Client: My target is a DNA-binding response regulator from Bacillaceae: MIKVIVVDDEYIVRKGLIATINWGKYNMEVVADAANGVKGWEQFLEHTPEVVITDIVMPEMNGIELAREIKQEAPHTKILLLSCHRDFEYAQEGIKLGASGYIVKTAFQDDEFEEYLAAFAKEIEREKAENPPHIYQKVGHDAWPEPIQKAVQLITKDLSKSHSSADIAYEVGLSRSHFSTLFKKSVGESFSDFTEKLKLTAACELLESTSFTLQEIGEKIGIQDGKYLSKWFKKCTGETPSEYRQTKRRMESNNFPPLA

My starting minibinder is: SEIERWIEEIESNLKRILRKLERREYSTSFFRIMVRYLMQETDAALEKVWFAEEEDEESENRLKALMRELSKLDRRAEANPNNNYDKVLGL

Predicted complex (target, then binder):
Amino acid sequence: MIKVIVVDDEYIVRKGLIATINWGKYNMEVVADAANGVKGWEQFLEHTPEVVITDIVMPEMNGIELAREIKQEAPHTKILLLSCHRDFEYAQEGIKLGASGYIVKTAFQDDEFEEYLAAFAKEIEREKAENPPHIYQKVGHDAWPEPIQKAVQLITKDLSKSHSSADIAYEVGLSRSHFSTLFKKSVGESFSDFTEKLKLTAACELLESTSFTLQEIGEKIGIQDGKYLSKWFKKCTGETPSEYRQTKRRMESNNFPPLA
Amino acid sequence: SEIERWIEEIESNLKRILRKLERREYSTSFFRIMVRYLMQETDAALEKVWFAEEEDEESENRLKALMRELSKLDRRAEANPNNNYDKVLGL
């Protein structure tokens, strides 16, 4: 797991980057954040991160000074500099120091972070052991009767639709009662219970891998009332969606501070 | 109250990032990053209200209004990645 720290004197920028970037896609984890260069340096020494994302203009120790200290201590550290302005002097100093990238917040486009993070991960991984494989287990089972296989495929193709057992039974050519009996016999649980578990799995995946709101998740899984979705999710998992996200980030990030 | 302070913090951060966008200190894409974080915070605050022992309709309504404003900004920023600031700001 590649360790990242984020240093920026603007709280909202630090939290926004931590919360909205899919760090797991790059085998990365934000282990700390800091509001100034002095604290950034302390976090660097404590965590020995491979990637540092730092704003340039900060009180006490600026990002150029921080980058200089890091490059002296650990020359291989990937440093991504952020700036509010296209400041030619800072860009030149960053290049001279060997910064690994430079983003101007006023010109930033969505794919810039992804491009830098992908490149950093590739270079760091080339120097380290193999990636753990992400084995994606497909929903479905070849031993199930064909109508049941088709029913499961129909549900998983679009969880956002309200798939009644009657509608699915019709689609696979069975009476409602025959479908319900065959489904439970083949799958081991009712159509309703199976569908609920699929929606729960999808909700957890979306909470972990996206910055989607409760409404956006609800639209994807067919539970569009945010209050109901939150209560349903807590009933199923013991945590609200936001608590699940925070717990997941704390376990992965180790020191992710709460906003309030 | 704790929830009232949380709401005020979200609102204060929203005002701050709007000022940054007005001054063109953020691109519309960079602005959207912070908007989406504030949307997550608003969801978290709503959940705290929904699971509280006592109903707090005033805070719930305030948070829902805040989410509507954030969602509008999010959609405008998504539609205007070319830094059309006036369209994102609603001018």

Where do they meet?

Consultant: Binder helix 1, the following loop and early helix 2 cover the target around E10 to T20 and K105 to Q109. Helix 2 continues across target residues between S211 and R249. Every structure and outcome here is a computed prediction, with no measurement behind it.

Client: The opening step is F51H/D74Y. Binder F51 rests on target S230, K231, K234 and T240, while binder D74 lies near the similarly charged target E216.

Consultant: Together they are expected to hurt, so the start remains the reference, the design each step builds on. H51 keeps those neighbours and hydrogen-bonds to S230; Y74 has no steady partner. Losing phenylalanine's nonpolar ring may outweigh any relief of repulsion, but neither edit is isolated.

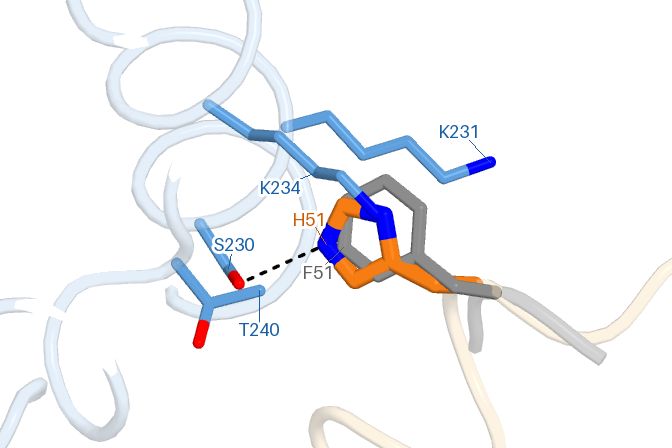
F51H beside target S230, K231, K234 and T240, with the old side chain gray, the new one orange and target residues blue. Throughout, dashed lines are the polar contacts of just the one model drawn; the text counts only contacts that most of the models share.

Client: What about N13K? Binder N13, in helix 1, touches target I12.

Consultant: That is expected to hurt, and is dropped. K13 reaches target Y11 as well as I12, but a charge may be poorly suited to these largely nonpolar neighbours.

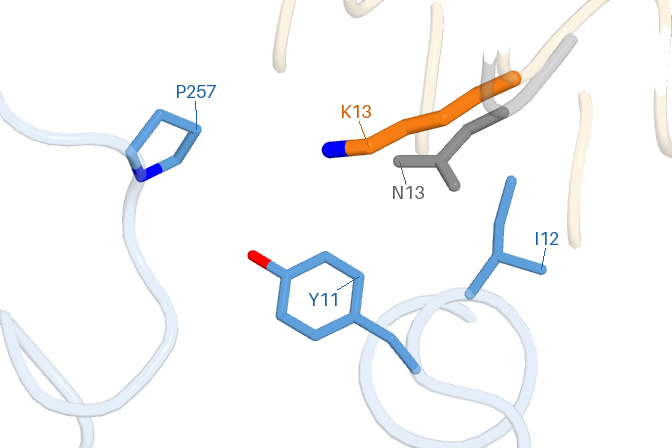
N13K with target Y11, I12 and P257.

Client: In helix 2, F30L replaces a ring lying against target V13, K105 and F108.

Consultant: It is expected to help, and becomes the reference. L30 keeps K105 and F108 but leaves V13. Binder Y26 gains packing against target E10, and binder Y37 a hydrogen bond to target Y11. Leucine's particular shape may let the surrounding interface settle better.

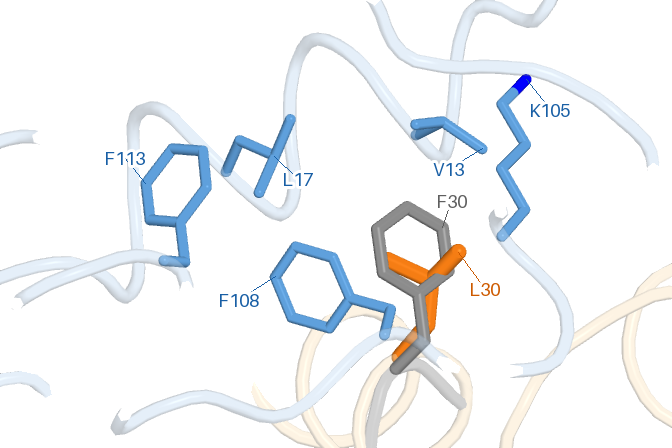
F30L with target V13, K105 and F108.

Client: And N82Q, at a loop position with no steady target contact?

Consultant: No real change is expected, so N82 stays. Q82 finds no partner either, which probably makes the longer amide irrelevant.

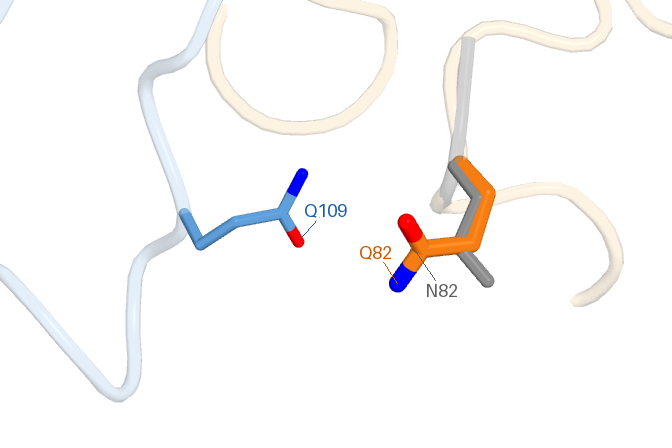
N82Q near target Q109.

Client: E9D shortens a helix 1 residue that grazes target P257 and P258.

Consultant: The prediction is neutral, and the reference keeps E9. D9 has no steady contact, while binder E47 gains a hydrogen bond to target S230. The glancing contacts probably contribute little.

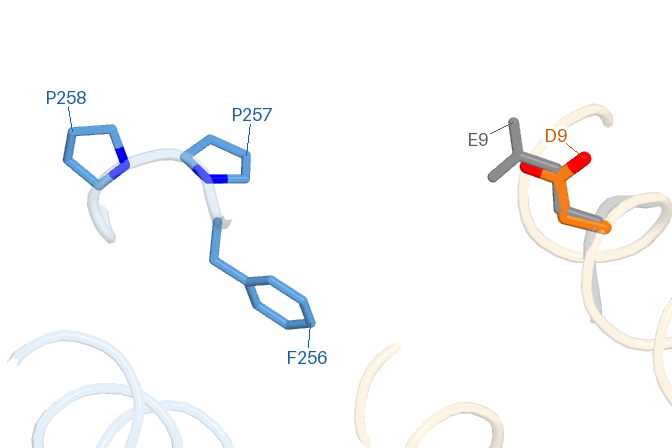
E9D near target F256, P257 and P258.

Client: How does R16Y/N84D fare? Neither R16 in helix 1 nor N84 in a loop steadily touches the target.

Consultant: This step is expected to help, and both edits enter the reference. Y16 hydrogen-bonds to target E10 and leans on target I12, while D84 remains unengaged. Tyrosine's hydroxyl and ring plausibly suit that mixed surface, though the credit belongs to the pair.

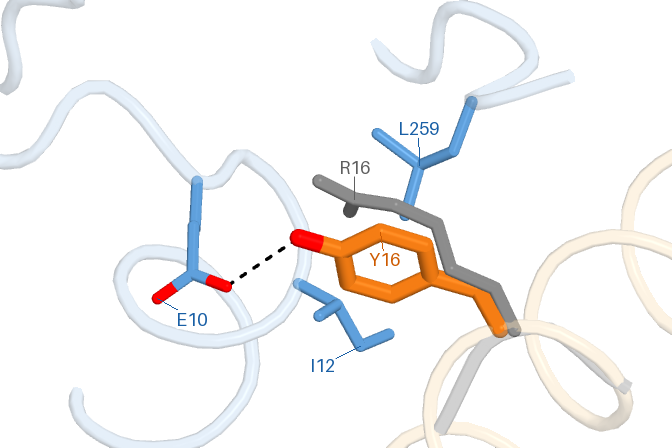
R16Y with target E10, I12 and L259.

Client: Consider I33P. Binder I33, in helix 2, nestles against target G16, L17, T20 and F108, and its backbone hydrogen-bonds to T20.

Consultant: It is expected to hurt badly, so I33 stays. P33 retains only packing with G16 and T20, and contacts shift elsewhere. Proline probably both underfills the site and distorts the helix.

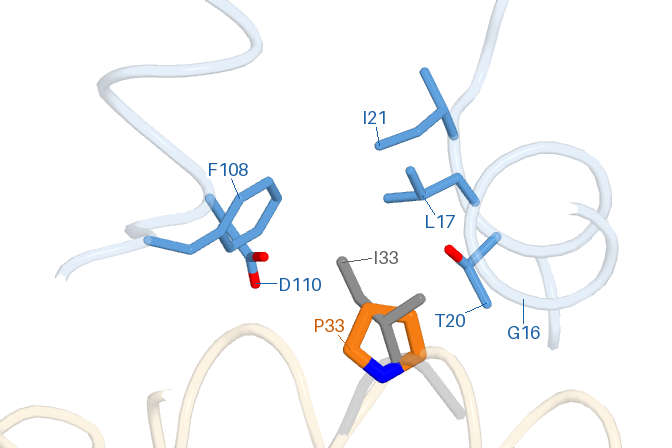
I33P with target G16, L17, T20 and F108.

Client: What of L30H, where the leucine touches target K105 and F108?

Consultant: The reference keeps leucine, as histidine is expected to hurt greatly. H30 holds only F108. Binder Y26 loses its packing against target E10, and binder S29 and I33 lose hydrogen bonds to target Q109 and T20, respectively. A polar ring seems a poor fit here.

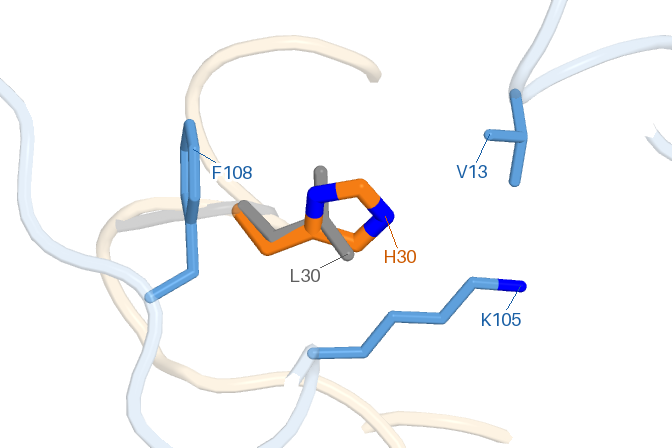
L30H with target V13, K105 and F108.

Client: Next is L38H/P81V. Binder L38, in helix 2, contacts target I12, and the backbone of binder loop residue P81 hydrogen-bonds to target Q109.

Consultant: The pair is expected to hurt severely and is discarded. Both new residues merely brush those partners, and binder Y26, I33 and Y37 also lose contacts. Polarity beside I12, a looser loop, or both could be responsible.

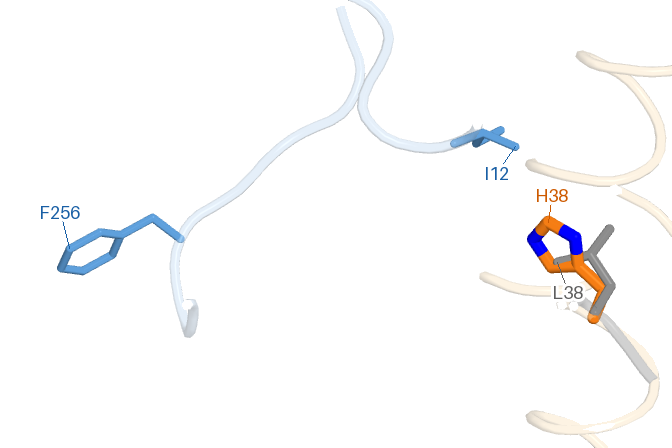
L38H with target I12 and F256.

Client: Y26Q changes a loop tyrosine that hydrogen-bonds to target E10 and lies against E10 and V13.

Consultant: Expect it to hurt a great deal; Y26 stays. Q26 preserves the hydrogen bond but loses the packing, which suggests that the ring matters and the bond alone is insufficient.

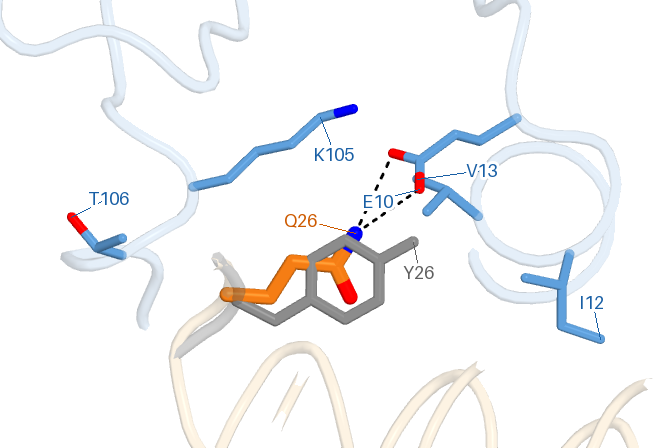
Y26Q with target E10, I12 and V13.

Client: And L30I/Y85F? Binder L30 sits against target K105 and F108, while binder Y85, in helix 4, skims target T106.

Consultant: These edits are expected to hurt sharply, and neither is kept. I30 has the same partners, F85 has no steady one, and binder I33 loses its backbone hydrogen bond to target T20. The contacts hardly explain so large an effect. Isoleucine's branching near the backbone or the missing tyrosine hydroxyl could matter.

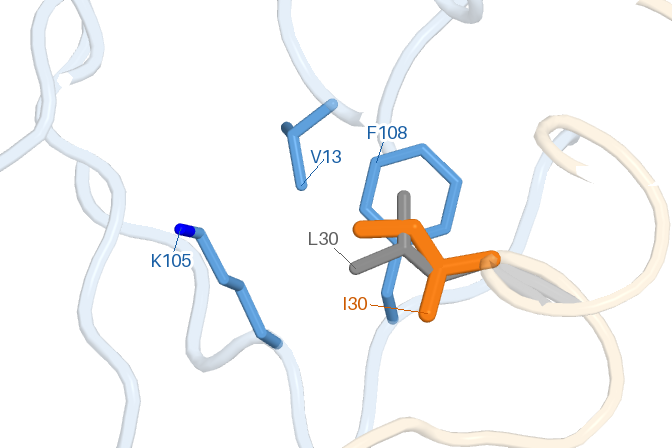
L30I with target V13, K105 and F108.

Client: What about I10Y/R36Q? Binder I10, in helix 1, has no steady target contact. Binder R36, in helix 2, hydrogen-bonds to target S211 and forms a salt bridge with target E216.

Consultant: This step is expected to hurt, leaving the reference unchanged. Q36 still hydrogen-bonds to S211, but loses the bond to its backbone and the salt bridge. Binder I33's bond to target T20 also goes. The lost charge pairing is a plausible cause, though Y10, which engages nothing on the target, cannot be excluded.

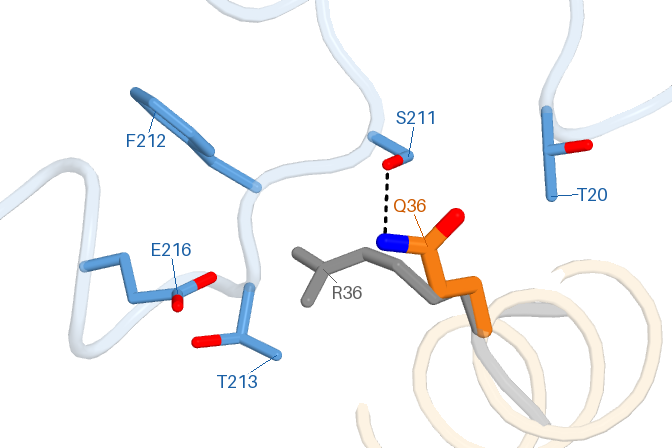
R36Q with target T20, S211 and E216.

Client: N13Y returns to the helix 1 asparagine touching target I12.

Consultant: Tyrosine is expected to help, and joins the reference. Y13 lies against target Y11, I12, F256 and L259 and hydrogen-bonds to the backbone of target P257. Binder W6 also gains target S253, N254 and F256. Unlike lysine, the ring may bridge the I12 patch and the target's tail.

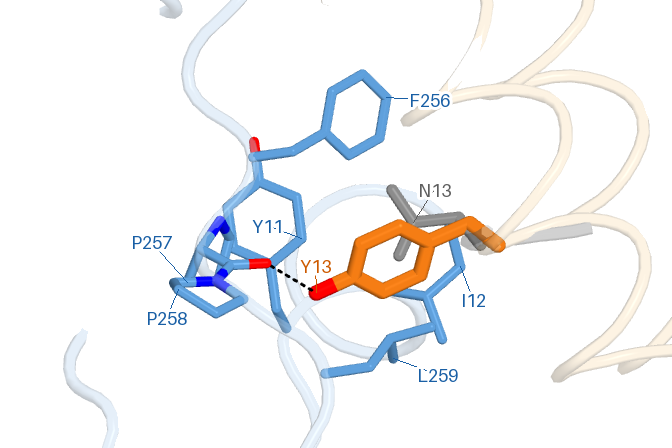
N13Y with target Y11, I12, F256, P257 and L259.

Client: How about R24S, at a loop residue just brushing target T106?

Consultant: It is expected to make little difference, so R24 remains. S24 brushes T106 too, suggesting a peripheral position.

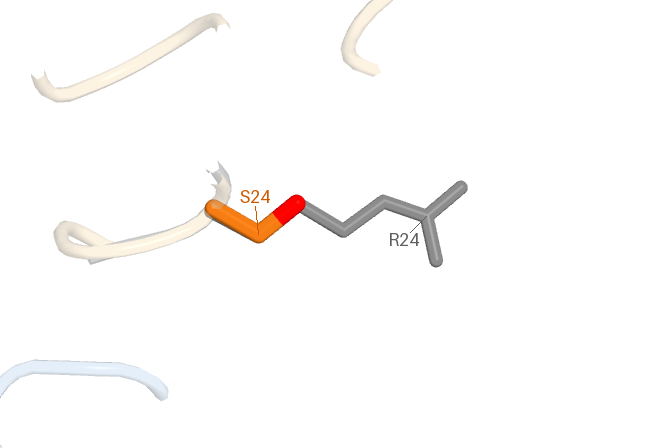
R24S, with no target residue close enough to be drawn.

Client: Q40N shortens a helix 2 residue that hydrogen-bonds to the backbone of target A19 and touches target R245.

Consultant: The shorter amide is expected to hurt and is not adopted. N40 bonds to the backbone of target S211 instead, and binder Y37 loses contact with A19. Glutamine's reach probably matters.

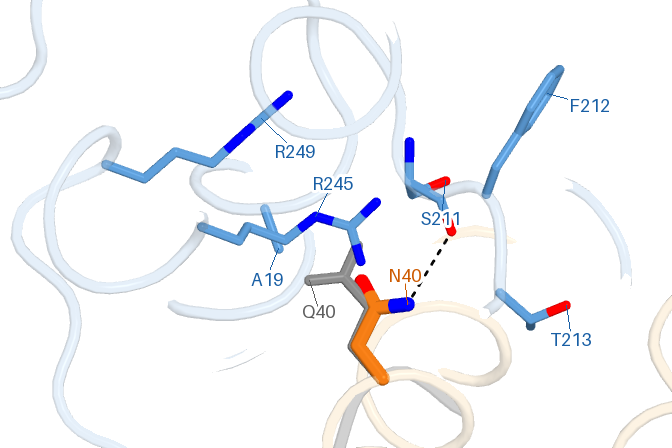
Q40N with target A19, S211 and R245.

Client: Which design comes out best?

Consultant: The one carrying N13Y/R16Y/F30L/N84D, predicted to be far better than the start, with a confidently modelled interface: SEIERWIEEIESYLKYILRKLERREYSTSLFRIMVRYLMQETDAALEKVWFAEEEDEESENRLKALMRELSKLDRRAEANPNNDYDKVLGL

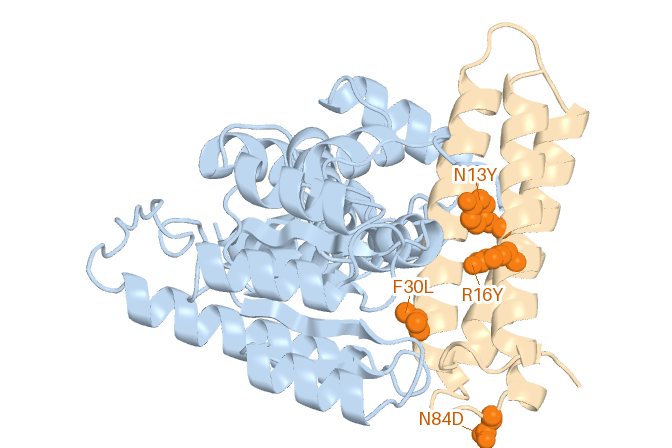
The final complex, with the target pale blue, the binder pale orange and side chains that differ from the start as orange spheres.

Client: So what does this target want from a binder?

Consultant: The predictions favor packing around target E10 to V13, supported by hydrogen bonds. On the binder, that means tyrosine at 13 and 26, and probably at 16. They favor leucine at 30 and isoleucine at 33 against target F108, and glutamine's length at 40. Paired edits suggest, less firmly, keeping binder L38 and F51 nonpolar and binder R36 positive opposite target E216. Binder S27, Y37, E47 and W50 also carry the modelled interface, though no step tests them.

The predictions disfavor lysine at binder position 13, histidine at 30, proline at 33 and removing the ring at 26. Even conservative-looking edits can be costly, while those tried at the peripheral positions 9, 24 and 82 are expected to change little.